Biochemist: The target is the DUF721 domain-containing protein: MGKPYSRTPRYYDGTGVTTHRINDLLPDVLSKIGEVYQQRSDLILTMWPSIIGPKLAAMTQAVSFSEGVLVVKVKNSTLYSLLSQNDKPRILSQLRQKFPHVEIKTISFRIG

The starting minibinder is: SMEELRVKRKKEEKLRDMRETIARYKKEGVSAEDIIDWAIDGIEDFIDENPKFPELSVDFIPEVAEILEEFLKSLQ

The predicted pose of the binder on its target:
Amino acid sequence: MGKPYSRTPRYYDGTGVTTHRINDLLPDVLSKIGEVYQQRSDLILTMWPSIIGPKLAAMTQAVSFSEGVLVVKVKNSTLYSLLSQNDKPRILSQLRQKFPHVEIKTISFRIG
Amino acid sequence: SMEELRVKRKKEEKLRDMRETIARYKKEGVSAEDIIDWAIDGIEDFIDENPKFPELSVDFIPEVAEILEEFLKSLQ
């Protein structure tokens, strides 16, 4: 599991990890998970077809995720208008449900 | 697919092994911070080892988060 020979857990007395440290540790876990998604934003991009469905996946491309913004290219202006006006809140909800530990602020659709 | 099922079984095996390892590290006096870091490294390794099935990697992450939350609760 993991990279055991490149990293070895350290020992300490353990008595200092009480209520105060536990309150700090949960935010630390959440932050580190968020960092995994930021380093591996390709995971979010590759999941786009499963979220949007195969028909729309053929006409769109998730191209980047940075600072909470997912950029999606759309093949034509009619589809761009439809996704932006009708589907954006639903798609955001599905993304947030699939990636609960990631801050997803919005989807930026672009014609291209 | 059979390859997808094999990776899914590998994921479940890694989660079970992770729970056992964390319990052992806790008994050995390993710091909570180091246990967390070790588990996060395990997420990164699983992602790197299974590029063909990214949905399984996406599912693995919250399952590890759950394991870590249970571990933190056990420290109270």

Structural biologist: Every structure and binding outcome here is predicted from a model, not measured.

Biochemist: Are the binder swaps E to R at position 28 and D to A at 37 likely to reinforce the interaction?

Structural biologist: No, predicted binding is about unchanged, so the start remains the current lead. Helix 1 loses a glancing contact with target Y11, helix 2 loses its salt bridge to target K32, and the binder shifts. That bridge seems dispensable.

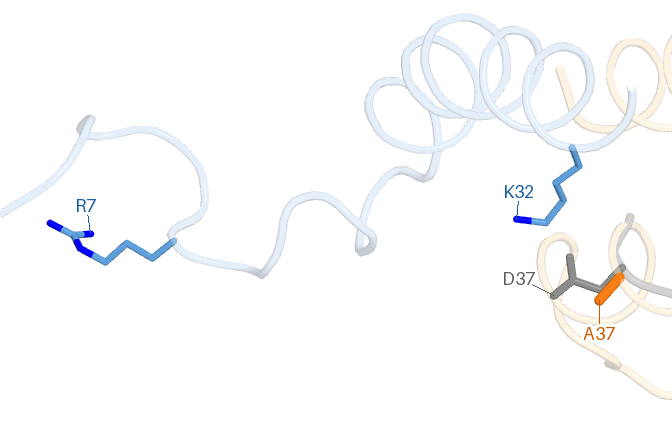
D to A at 37 near target R7 and K32, with the old side chain gray, the new orange and target residues blue. Only one of the repeated predictions is pictured each time, with dashes for its possible hydrogen bonds; the description keeps to bonds found in a majority of the models.

Biochemist: Should D to E at position 34 with I to D at 43 bind worse?

Structural biologist: Yes, far worse, with no reliable placement predicted. In helix 2, D34 lay against target P9 and hydrogen-bonded to R10's backbone, while I43 grazed target V36. The longer acid may fit poorly, or the valine may disfavor a charged neighbor.

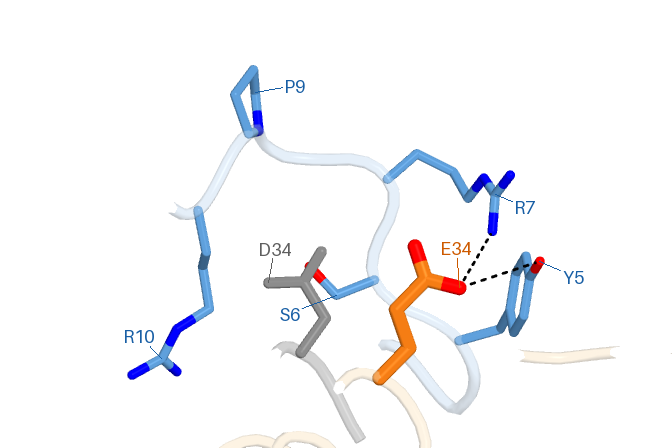
D to E at 34 near target P9 and R10.

Biochemist: Will binding be less tight after Y to N at position 25 and I to T at 47?

Structural biologist: Yes, far less, the model predicts. Position 25 leaves target P9, while 47 leaves target L43 and only grazes R40. The binder shifts, and the smaller polar residues probably sacrifice useful packing.

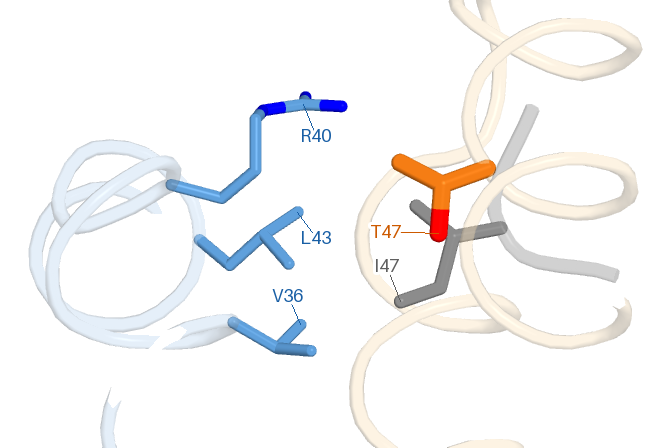
I to T at 47 near target R40 and L43.

Biochemist: Are E to V at position 28 and I to R at 36 predicted to strengthen or weaken binding?

Structural biologist: To weaken it greatly. Position 28 stops brushing target Y11. Arginine 36 pairs with target D28 but loses isoleucine's contact with L25 and sits near K32, which may repel it. Binder D37's bridge also disappears.

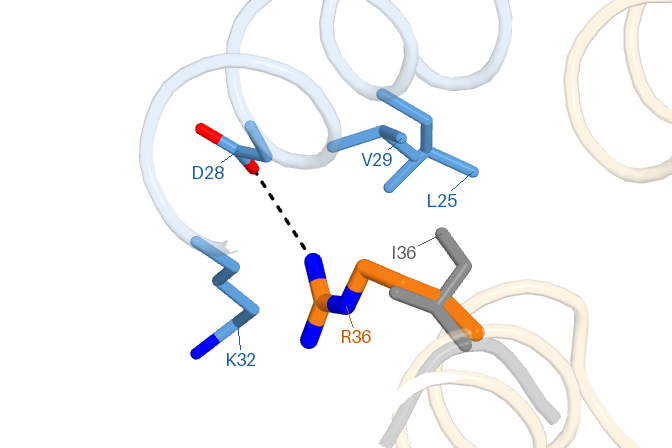
I to R at 36 near target L25, D28 and K32.

Biochemist: Are G to I at position 29 and W to F at 38 likely to reinforce binding?

Structural biologist: No, they are predicted to undermine it badly. Loop residue 29 keeps its backbone hydrogen bond to target Y12 and adds packing, while 38 loses target M1. That loss, or strain from replacing a flexible glycine, could be responsible.

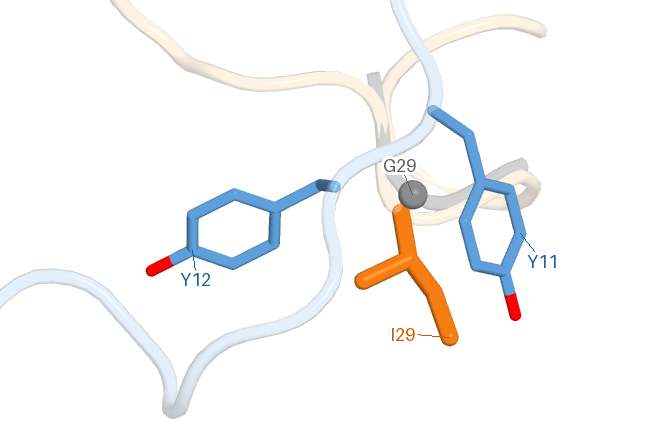
G to I at 29 near target Y11 and Y12.

Biochemist: Should E to Y at position 44 with D to Y at 48 bind worse?

Structural biologist: No, it is predicted to bind better and becomes the current lead. Tyrosine 44 rests against target V36 and Q39, which glutamate only skimmed, and the binder shifts, settling its I43 onto V36. This packing may outweigh losing the salt bridge from 48 to target R40.

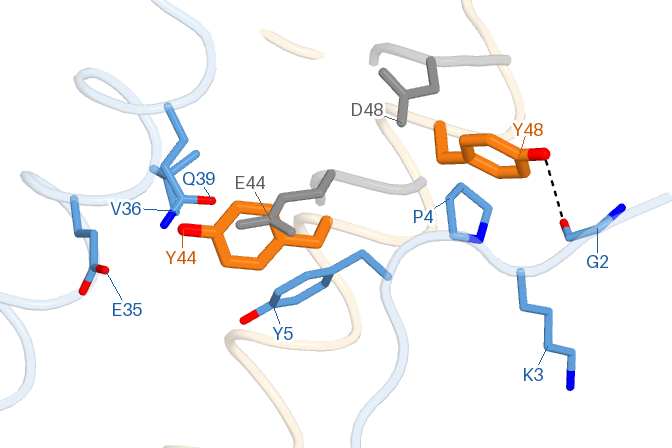
E to Y at 44 and D to Y at 48 near target G2, V36 and Q39.

Biochemist: Will binding loosen after E to K at position 33 and Q to H at 76?

Structural biologist: Yes, it is expected to loosen. Neither residue at 33 makes a lasting contact here, so losing the binder's terminal contact with target I22 may be the cause.

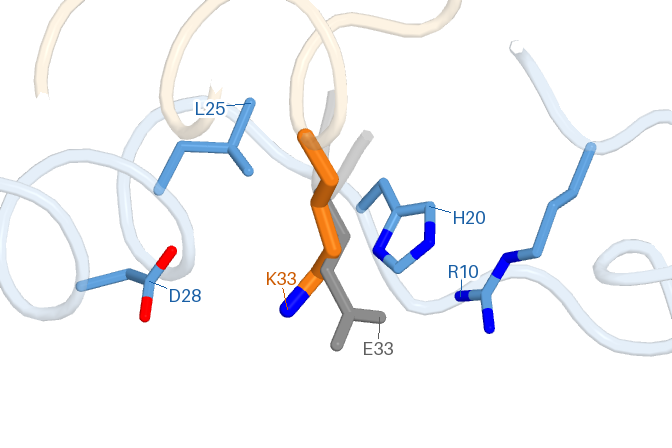
E to K at 33 near target L25 and D28.

Biochemist: Do D to E at position 59 and E to K at 69 strengthen or weaken binding?

Structural biologist: Neither; predicted binding stays similar. Helix 3 loses the bridge from 59 to target K98, while lysine 69 leans on target L26. These effects may be small or may cancel.

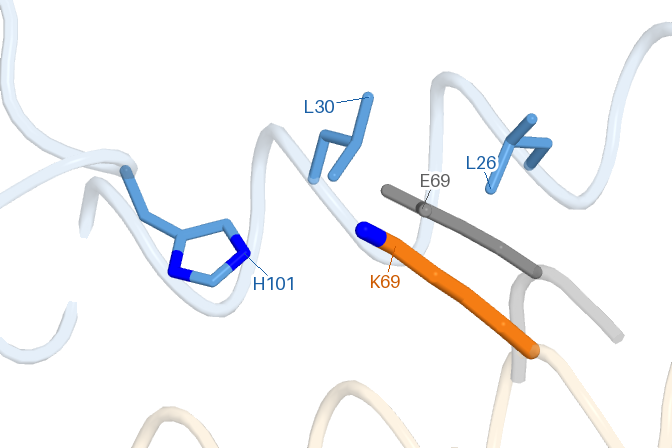
E to K at 69 near target L26 and H101.

Biochemist: Are D to Y at position 34 and P to Y at 62 likely to reinforce binding?

Structural biologist: No, predicted binding falls sharply, with no dependable arrangement. Binder D34 brushed target R10 and Y11, and binder P62 brushed target Y37 and H101. Either site may lack room for an aromatic ring.

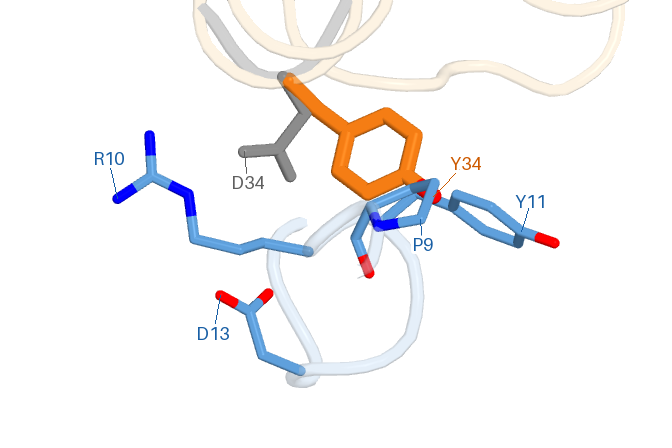
D to Y at 34, overlaid on the earlier pose, near target R10 and Y11.

Biochemist: Should E to Q at position 33 with I to D at 61 bind worse?

Structural biologist: Yes, far worse in the model, which cannot place it reliably. Position 33 had no stable contact, but binder I61 nestled against target I33 and Y37, where burying a charge is probably costly.

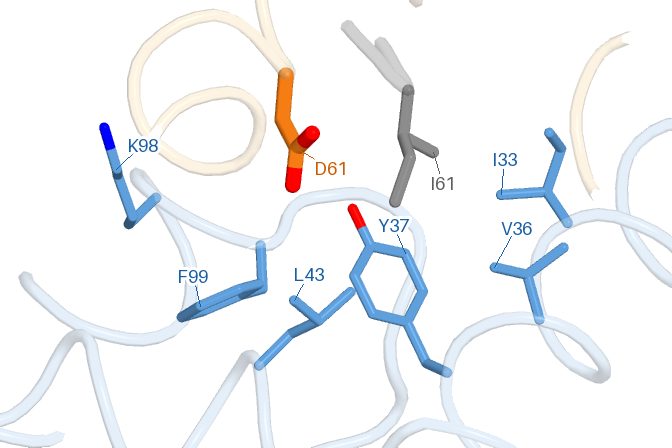
I to D at 61, overlaid on the earlier pose, near target I33 and Y37.

Biochemist: Will binding be less tight after D to T at position 34 and D to E at 59?

Structural biologist: No, it is predicted to be about as tight. Light contacts with target R10 and Y11 and the K98 bridge vanish, while binder E33 gains a hydrogen bond to target H20. Neither aspartate appears essential.

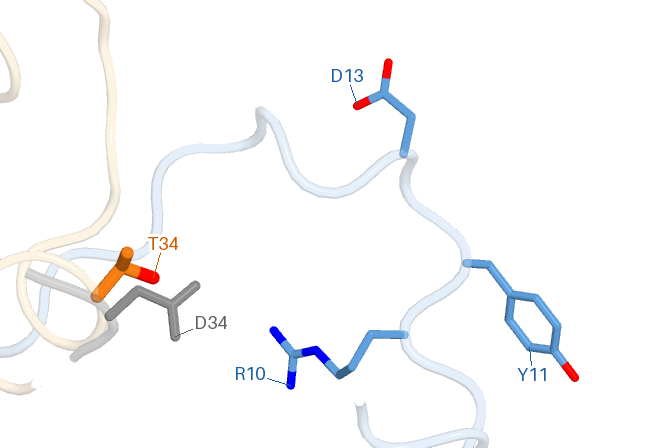
D to T at 34 near target R10 and Y11.

Biochemist: Are D to W at position 37 and L to V at 68 predicted to strengthen or weaken binding?

Structural biologist: To weaken it greatly, leaving the placement uncertain. The bridge to target K32 seemed expendable earlier, so I suspect tryptophan's bulk, or valine falling short of target V29, which leucine reached.

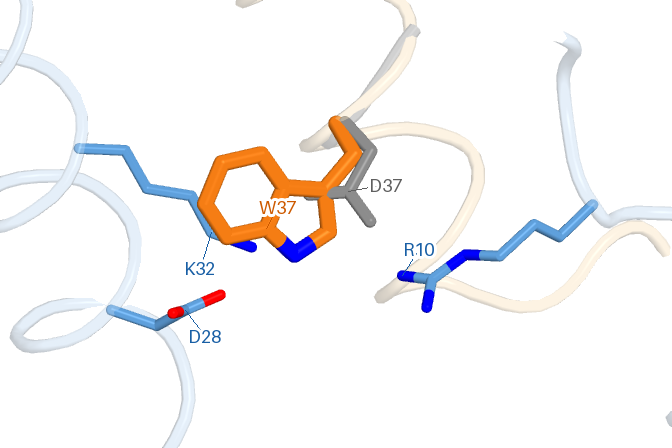
D to W at 37, overlaid on the earlier pose, near target K32.

Biochemist: Are D to E at position 37 and V to D at 58 likely to reinforce binding?

Structural biologist: No, predicted binding drops steeply, without a trustworthy complex. Glutamate preserves the charge facing target K32, so the likelier culprit is aspartate where valine sat among target L43, M47, K98 and F99, a largely greasy patch.

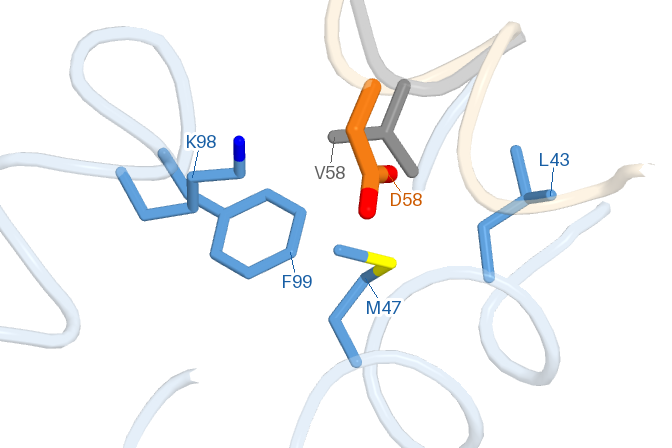
V to D at 58, overlaid on the earlier pose, near target M47 and F99.

Biochemist: Should E to R at position 33 with Y to F at 48 bind worse?

Structural biologist: No, the prediction is about the same, so the current lead stays. Arginine meets target L25 and pairs with D28 without evident benefit. Tyrosine 48 only grazed target G2, and its hydroxyl seems unnecessary.

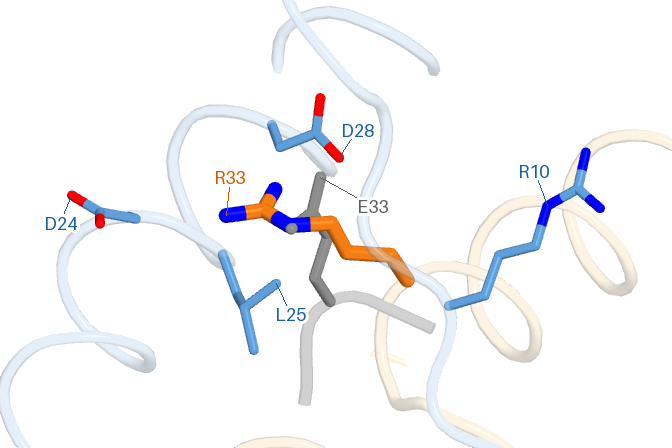
E to R at 33 near target L25 and D28.

Biochemist: Will binding loosen after P to D at position 62 and A to T at 65?

Structural biologist: No, it is predicted to tighten, and this step gives the current lead. Position 62 loses its faint contacts, threonine 65 skims target L30, I33 and H101, and binder P54 settles against target T46. The contacts don't clearly explain the gain; removing proline might steady helix 3.

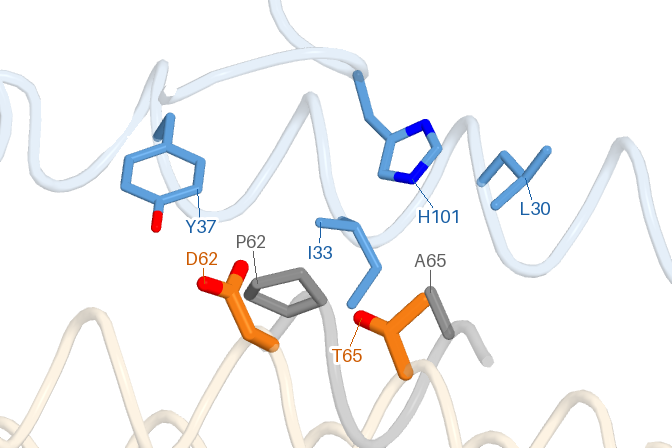
P to D at 62 and A to T at 65 near target L30, I33, Y37 and H101.

Biochemist: Are L to E at position 68 and Q to A at 76 predicted to strengthen or weaken binding?

Structural biologist: To weaken it greatly, with no convincing fit. Binder Q76 now only brushed target I22, so replacing leucine with a charge against target V29 probably matters more.

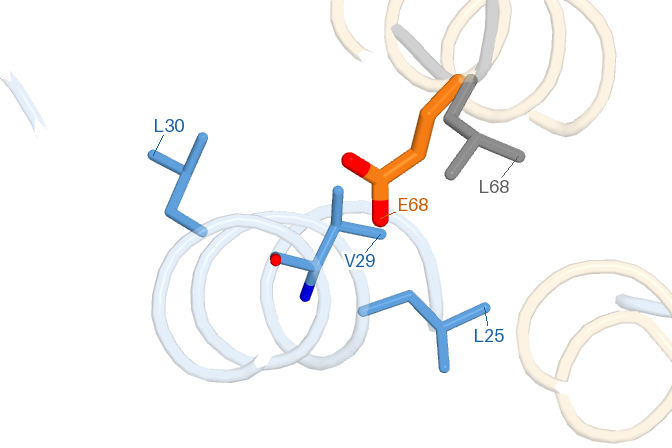
L to E at 68, overlaid on the earlier pose, near target V29.

Biochemist: Are I to W at position 61 and L to F at 72 likely to reinforce binding?

Structural biologist: No, modelled binding is far weaker and the placement unresolved. Isoleucine fitted against target I33 and Y37, and leucine against target I22, L25 and L26. The rings are hydrophobic too, but either may be too large.

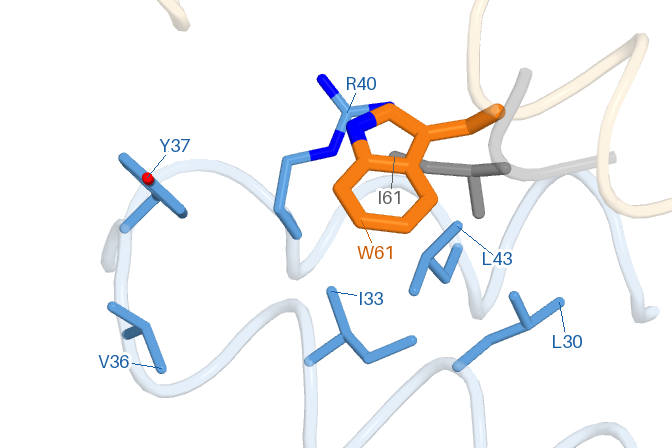
I to W at 61 near target I33 and Y37.

Biochemist: Should I to F at position 43 with V to W at 58 bind worse?

Structural biologist: Yes, it is predicted to bind far worse. Phenylalanine adds target I33, and tryptophan spreads beyond target M47 to Y37, L43, K98 and F99. Yet binder I61 loses target I33 and binder D34 loses its bridge to target R10, suggesting that bulk disturbs the wider fit.

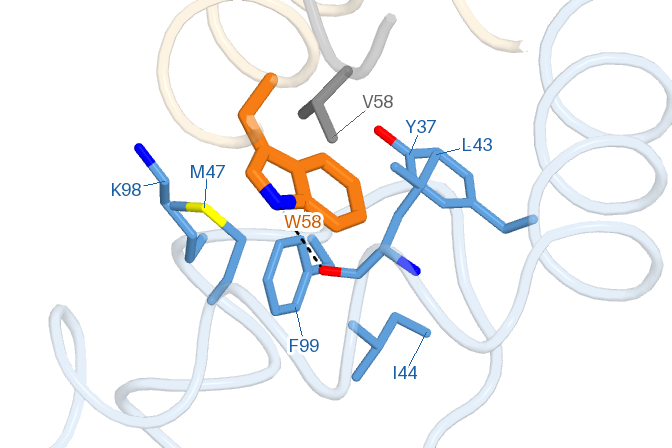
V to W at 58 near target Y37, L43, M47 and F99.

Biochemist: Which design comes out best?

Structural biologist: The one carrying E to Y at 44, D to Y at 48, P to D at 62 and A to T at 65, predicted to bind far better than the start: SMEELRVKRKKEEKLRDMRETIARYKKEGVSAEDIIDWAIDGIYDFIYENPKFPELSVDFIDEVTEILEEFLKSLQ

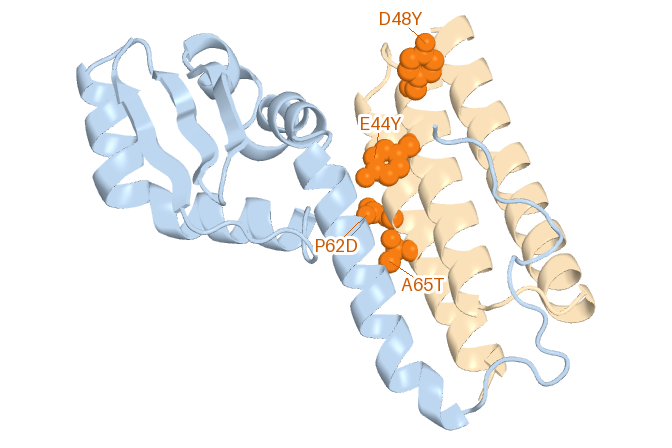
The final complex, with the target pale blue, the binder pale orange and changed side chains as orange spheres.

Biochemist: What does this target want from a binder?

Structural biologist: The predictions favor medium-sized hydrophobic side chains along two helices. In helix 2, binder I36 covers target L25 and V29, binder I43 meets target V36, and binder I47 meets target R40 and L43. In helix 3, binder V58, I61, L68 and L72 meet target M47, I33, V29 and L25, respectively.

They also favor tyrosine at 44 with an aromatic at 48, and aspartate at 62 with threonine at 65, though paired swaps leave individual credit uncertain. The salt bridges from 37 and 59 seem optional. The predictions argue against charges at 36, 43, 58, 61 or 68, trimming 47 or 68, and large rings in the aliphatic core.